A threonine in the middle of a helix marks this site on a bacterial CRISPR-associated protein: the starting nanobody's CDR3 both packs around it and hydrogen-bonds to it through the backbone.

Target: MFINLSNHPFASWSSSQLSAAREYGELQEIAFPNIDPELSKAAVQKEAAACVTMILETYPTENLTVHIMGELTFCYYAVRLLKKAGIRCLASTTERIVEETEDHQKLVRFSFVQFREY

Starting nanobody: EVQLVESGGGLVQPGGSLTLSCAASGFTFSDYPMAWYRQAPGKKRELVAGIFSSGSTNYDDSVKGRFTISRDNAKNSVYLQMNSLRAEDTAVYYCARVNPIEDGIPSAVWGQGTLVTVSS

Predicted structure:
């Protein structure tokens, strides 16, 4: 099973990124929580630990992969806890593509390259 | 003693609406994420919706856009507003307090459940 826990929902993914994800298993998605910038370290740790509990209570852990990207401190704690439970954790890598328009404005887009393990 | 008491279940026609409530006691309610799970006969229990202490929410794709989870920390309560109900929503609905993972072991406190039946 491949769980997308990131700020980038599957609806925004290219066909190549979706195909790469399917090689890990059946696709599931969890909305990345909004991490209030005023939260303390301890509060973020507690939110991450509870998020990990929700994943492990909901899905079988055998061959489970979690794709996680978002607020850095939440991600750090969540990845640490998931890896301690034996769960594979991935992030997406992208290539930044900058294109200039006729109006002399820059258009920036990101193109998926690969998943990278934490 | 931690207690979670669900209410609001019942029989409703397809396309109808129900509001589930969960009254919590015995702990500092505002410190914990809360969730609704459901279990249909012969099926595994599945997450319906979760709500973090921050108020951030998460939904199973099958209910997204139809169900809304909310919490009222002053009343120690969590709610599930269910709209556009379908026969496949028929299940026992459980309120849960989600505990932080400890030593790689997840845990939660579960209510006794409330039955929702969607039938014409």
């Amino acid at each position: 099973m491949f769980i997308n826990l990131s700020n980038h929902p599957f609806a925004s993914w290219s066909s190549s990124q979706l195909s790469a994800a399917r090689e890990y298993g059946e696709l599931q998605e969890i909305a990345f929580p909004n991490i209030d910038p005023e939260l303390s370290k301890a509060a973020v740790q507690k939110e991450a630990a509870a998020c990990v509990t929700m994943i492990l209570e909901t899905y079988p852990t055998e061959n489970l992969t979690v794709h996680i990207m978002g607020e850095l401190t939440f991600c750090y704690y969540a990845v640490r806890l998931l890896k301690k439970a034996g769960i594979r954790c991935l992030a997406s890598t992208t290539e930044r593509i900058v294109e200039e328009t006729e109006d002399h404005q820059k258009l920036v887009r990101f193109s998926f390259v690969q998943f990278r393990e934490y | 003693e931690v207690q979670l008491v669900e209410s609001g279940g019942g029989l409703v026609q397809p396309g109808g609406s129900l509001t589930l409530s969960c009254a919590a006691s015995g702990f500092t309610f505002s410190d914990y994420p809360m969730a609704w799970y459901r279990q249909a006969p012969g099926k595994k229990r599945e997450l319906v919706a979760g709500i973090f202490s921050s108020g951030s929410t998460n939904y199973d794709d099958s209910v997204k856009g139809r169900f809304t989870i909310s919490r009222d920390n002053a009343k120690n309560s969590v709610y599930l507003q269910m709209n556009s109900l379908r026969a496949e929503d028929t299940a026992v609905y459980y309120c849960a307090r989600v505990n932080p993972i400890e030593d790689g072991i997840p845990s939660a406190v579960w209510g006794q459940g409330t039955l929702v039946t969607v039938s014409s």

That threonine is target T53, with numbering sequential along each chain. Every structure and effect here is computed, not measured. The parent sequence is the best design so far, and residues belong to the binder unless marked as the target's.

## Step 1: S54N and S56L

In CDR2, S54 grazes target N34 and E47, while S56 rests on target P33 and N34 and hydrogen-bonds to the latter's backbone. Should both changes be made, predicted recognition deteriorates sharply. No reliable pose emerges. Losing the S56 hydroxyl may matter, but neither change is isolated.

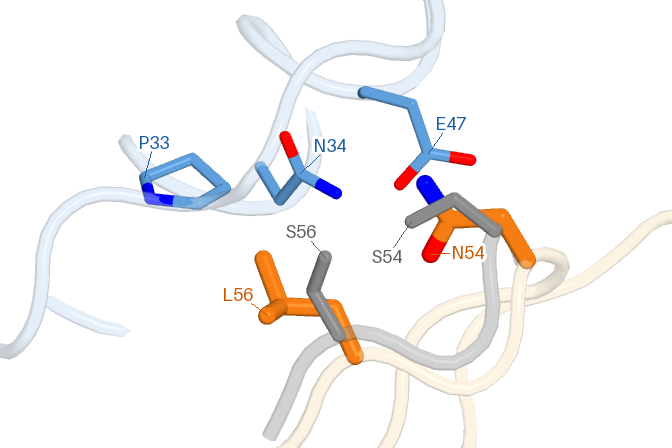
S54N and S56L near target P33, N34 and E47, with old side chains gray, new ones orange and target residues blue. Here and below, any dashes link polar atoms that lie close in one sampled model; the discussion ignores those that don't recur across predictions.

## Step 2: D31I

D31 in CDR1 only brushes target K46. The likely effect of D31I is that modelled binding gets weaker. Isoleucine makes the same marginal contact, so the cost may be a lost longer-range attraction to the lysine.

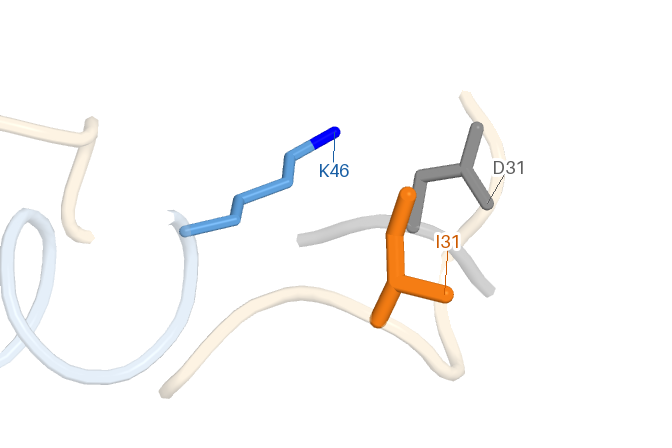
D31I beside target K46.

## Step 3: N58Q and A108M

N58 in CDR2 lies against target I30, and A108 in CDR3 hardly reaches target E57. When it comes to this pair, predicted binding gets better, and both join the parent sequence.

Q58 adds a hydrogen bond to the backbone of target A31, while M108 covers target T53, M54 and E57. Extra reach at either position could explain the gain, despite some contacts lost elsewhere.

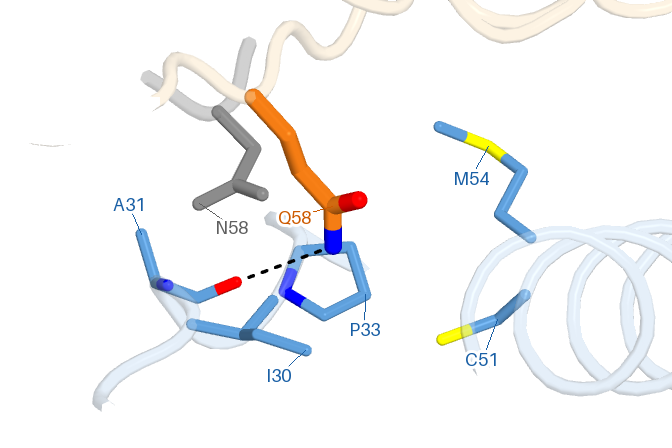
N58Q near target I30, A31 and P33.

## Step 4: G104D

G104 in CDR3 skims target L56 and A85. Should G104D be made, recognition is expected to improve, so it is kept. D104 forms a salt bridge with target K84, replacing one from neighbouring D103. Position 104 may simply present the charge better.

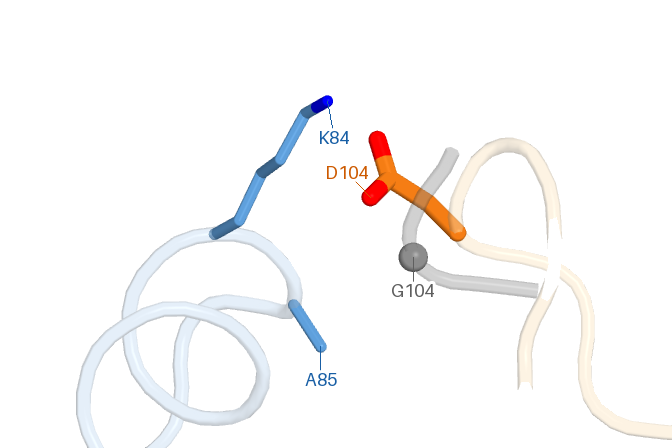
G104D with target K84 and A85.

## Step 5: P33M and T57D

The binder's P33, in CDR1, touches target A50, and T57 in CDR2 grazes target A31. The computed effect is stronger binding, and both changes carry forward.

M33 spans target A50 and M54, D57 stays peripheral, and D31 and S53 gain hydrogen bonds to target K46 and E47 respectively. Fuller hydrophobic packing is a plausible cause, though the credit cannot be divided.

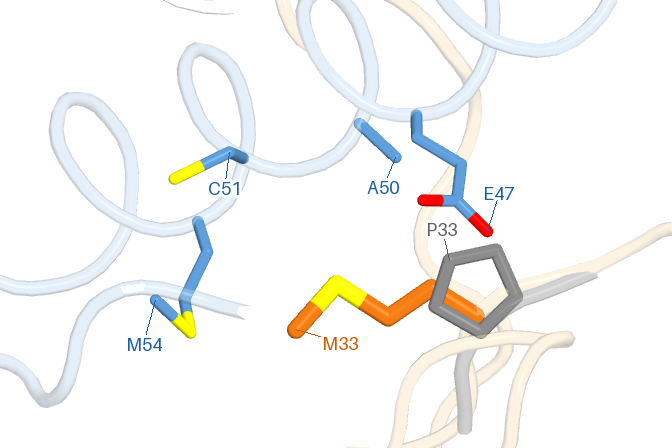
P33M among target E47, A50, C51 and M54.

## Step 6: D31W and S54D

The D31 backbone now bonds to target K46, and S54 remains at the fringe of target N34 and E47. With these changes, predicted binding gets far worse. The model finds no dependable pose. Tryptophan's bulk or an acid near target E47 could be responsible.

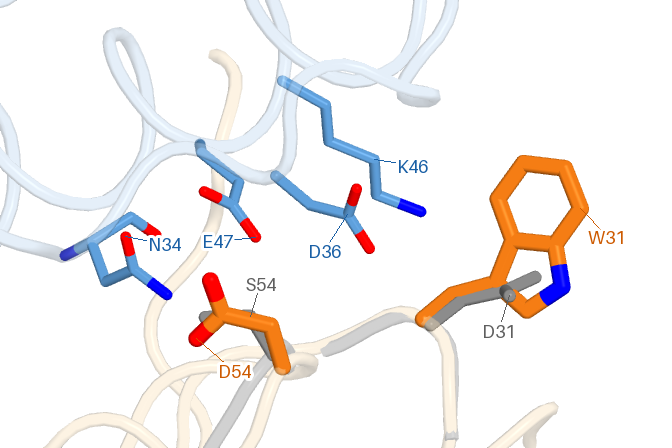
D31W and S54D laid onto the earlier design's pose, near target N34, D36, K46 and E47.

## Step 7: I101L

I101 in CDR3 nestles against target A49, V52 and L81, with backbone hydrogen bonds to target A49 and T53. Should leucine replace it, modelled recognition continues essentially unaltered, and I101 stays. Leucine keeps both bonds and trades target V52 for L56, apparently an even exchange.

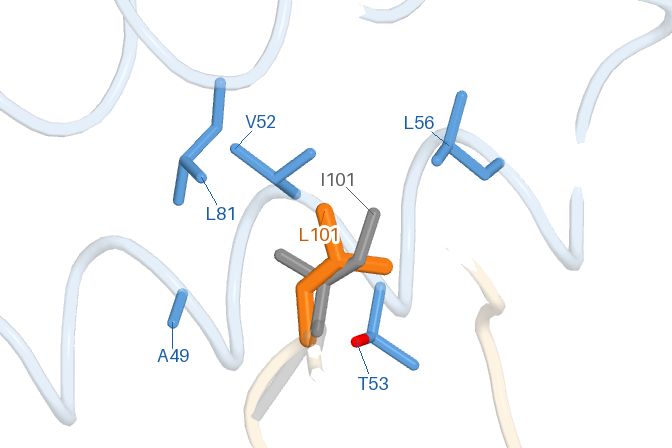
I101L among target A49, V52, T53, L56 and L81.

## Step 8: S54R

S54 makes only glancing contact with target N34 and E47. The expected effect of S54R is binding neither stronger nor weaker, so serine remains. Arginine forms a salt bridge with target D36 and touches target L39, but the D31 backbone bond disappears, perhaps cancelling the gain.

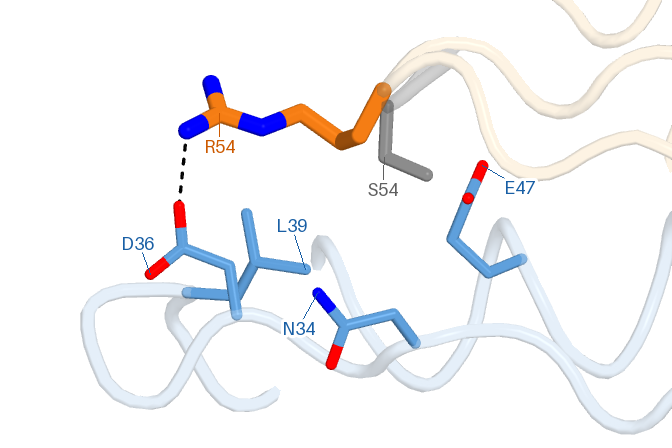
S54R near target N34, D36, L39 and E47.

## Step 9: P100D and I101M

P100 in CDR3 leans on target K46 and A49, beside I101 on target A49, V52 and L81. Here, predicted binding gets worse. D100 pairs with the charge of target K46, but M101 lacks isoleucine's two backbone bonds. That suggests a less well seated loop, through either change.

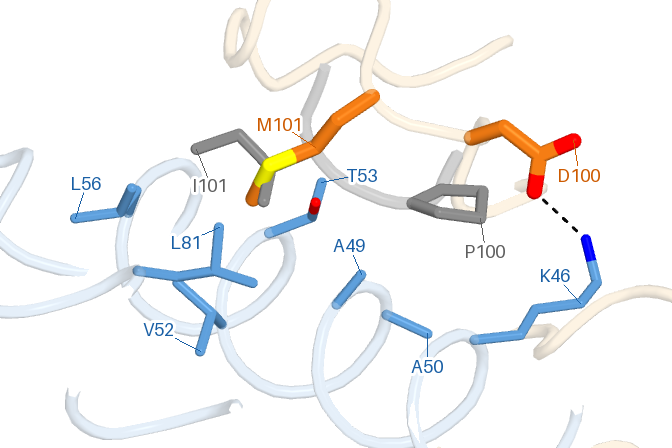
P100D and I101M near target K46, A49, V52, T53 and L81.

## Step 10: M33W and F52E

M33 covers target A50 and M54, while F52 in CDR2 meets target P33, E47 and C51. Should both be changed, computed recognition holds about level, and neither is adopted.

W33 spreads over all five of those residues and hydrogen-bonds to target E47. E52 bonds to the backbone of target N34 but sits near the like charge of target E47. Tryptophan may be compensating for the missing phenyl ring.

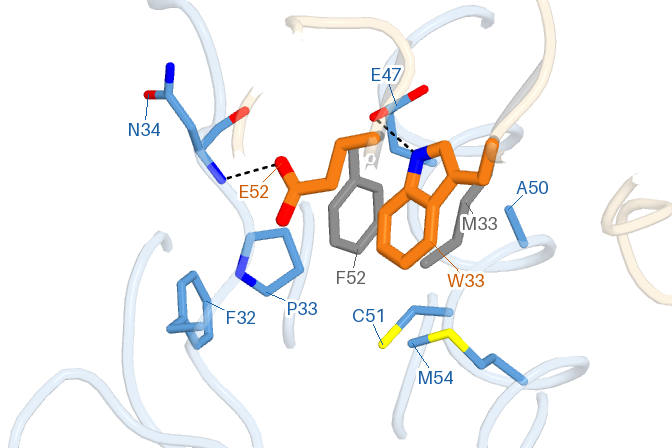
M33W and F52E among target P33, N34, E47, A50, C51 and M54.

## Step 11: V98I and D104G

In CDR3, V98 sits on target A50, T53 and M54, and D104 pairs with target K84. The predicted effect is little difference in binding, so the parent sequence stands. I98 keeps valine's partners, while G104 loses contact. Either isoleucine offsets the loss or the salt bridge matters less in this background.

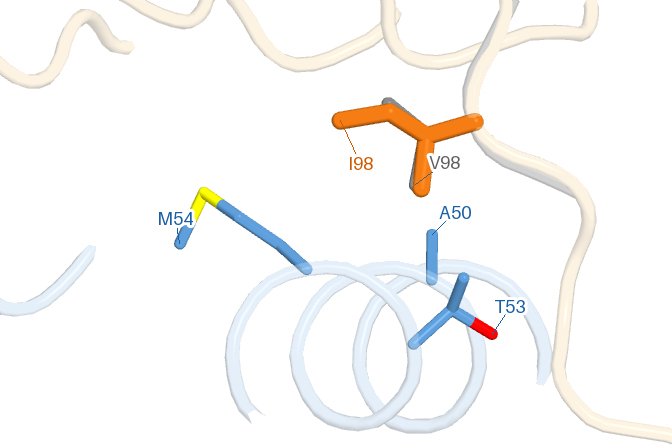
V98I against target A50, T53 and M54.

## Step 12: Q58G and P100D

Q58 lies along target I30 and A31, bonding to the latter's backbone, and P100 contacts target K46 and A49. As for this pair, modelled binding gets much worse.

Glycine holds no lasting contact, whereas D100 keeps proline's partners and adds a salt bridge to target K46. The steeper fall than in step 9 hints that Q58 matters, though P100D may contribute.

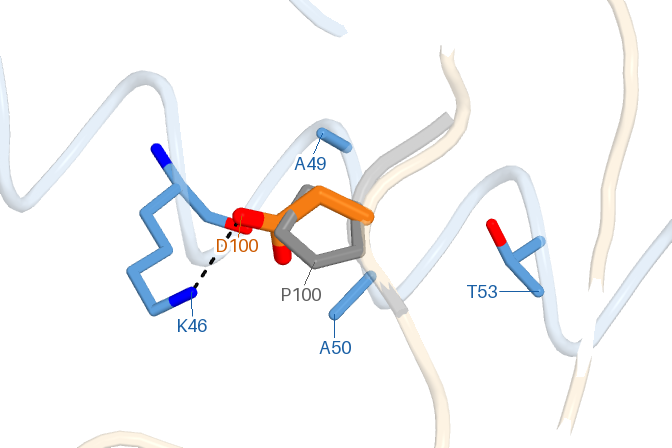
P100D near target K46, A49, A50 and T53.

## Step 13: N99R

N99 in CDR3 holds target T53 through a backbone hydrogen bond. Should N99R be made, recognition is predicted to deteriorate severely. That bond survives, so the residue's own contacts don't explain the drop. Shifts in CDR2 and framework contacts suggest that arginine may disturb how the nanobody sits.

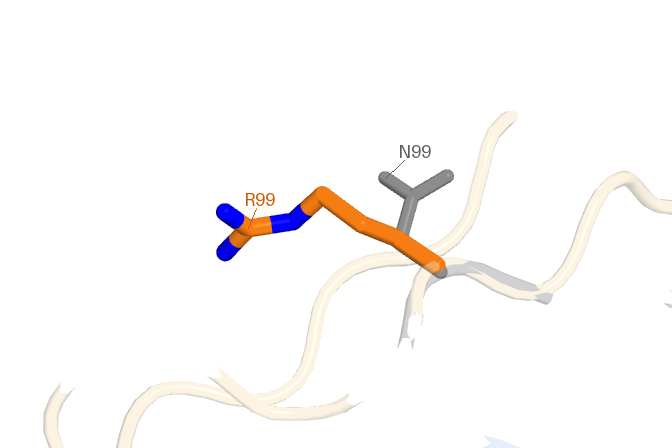
N99R, with no target residue close enough to draw.

## Step 14: P100Y and D104Q

P100 rests against target K46 and A49, and D104 bridges to target K84. The expected effect of replacing both is far weaker binding. Y100 additionally reaches target A50, but Q104 disengages and I101 loses its hold on target A49. Both a displaced loop and the missing charge could contribute.

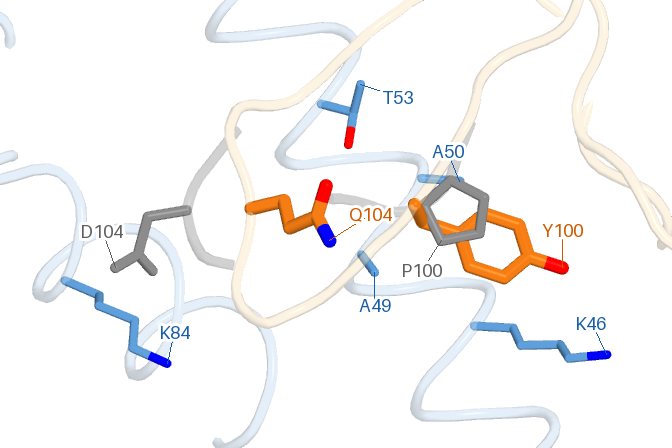
P100Y and D104Q with target K46, A49, A50 and K84.

## Step 15: F52R and I101W

F52 lies on target P33, E47 and C51, and I101 on target A49, V52 and L81. When it comes to these changes, computed binding gets much worse.

R52 forms a salt bridge with target E47, and W101 extends to target L56, K84 and A85. Meanwhile S56 loses its contacts and D104 its packing, so the larger side chains may be crowding their neighbours.

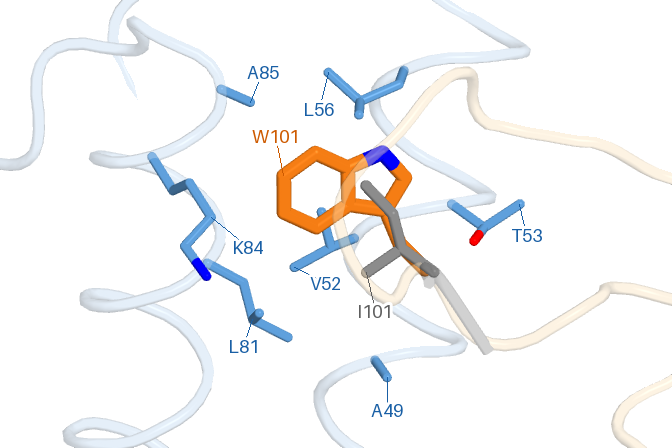
I101W among target V52, L56, L81, K84 and A85.

## Step 16: P100I

P100, touching target K46 and A49, now changes alone. Should it become isoleucine, predicted recognition deteriorates greatly. I100 retains only target K46, and I101 loses its backbone bond to target A49. Proline's ring probably shapes the loop, consistent with every variant lacking it faring worse.

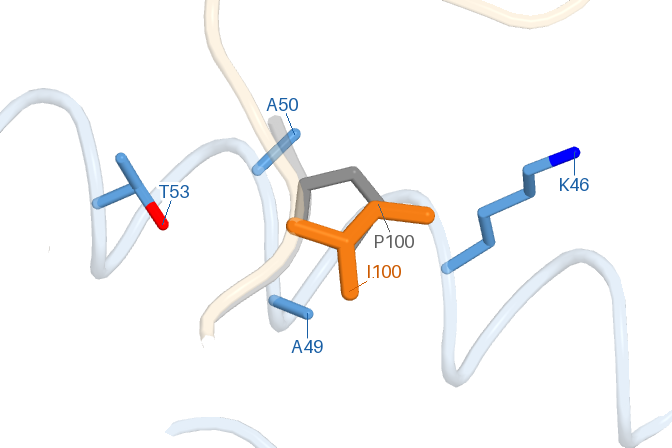
P100I near target K46, A49, A50 and T53.

## What this target wants

The best design is the parent sequence from step 5, carrying P33M, T57D, N58Q, G104D and A108M. It is predicted to bind far better than the start, with a confidently modelled interface.

Final nanobody: EVQLVESGGGLVQPGGSLTLSCAASGFTFSDYMMAWYRQAPGKKRELVAGIFSSGSDQYDDSVKGRFTISRDNAKNSVYLQMNSLRAEDTAVYYCARVNPIEDDIPSMVWGQGTLVTVSS

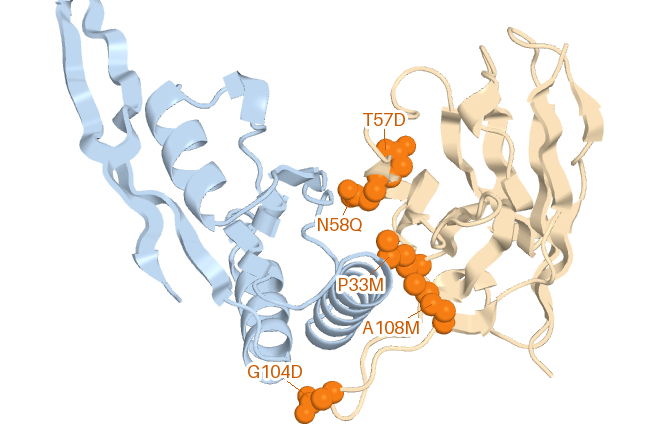
The final complex, with the target pale blue, the binder pale orange and side chains that differ from the start as orange spheres.

The predictions favor a CDR3 whose backbone hydrogen-bonds to target A49 and T53, with asparagine at 99, proline at 100 and isoleucine or leucine at 101. Nonpolar side chains at 33, 98, 106 and 108 cover the target helix from A50 to E57. An acid at 104 suits target K84, although it may be dispensable.

Around CDR2, they favor an aromatic ring over target P33 and C51, supplied from position 52 or perhaps 33. S56 and Q58 provide polar side chains that reach the target backbone, though both were changed only in pairs.

They disfavor replacing P100, arginine at 99, bulky hydrophobes at 31, and enlarging 52 and 101 together. Avoid trading existing contacts for a new salt bridge: none of the variants that add one to target D36, K46 or E47 improves predicted binding.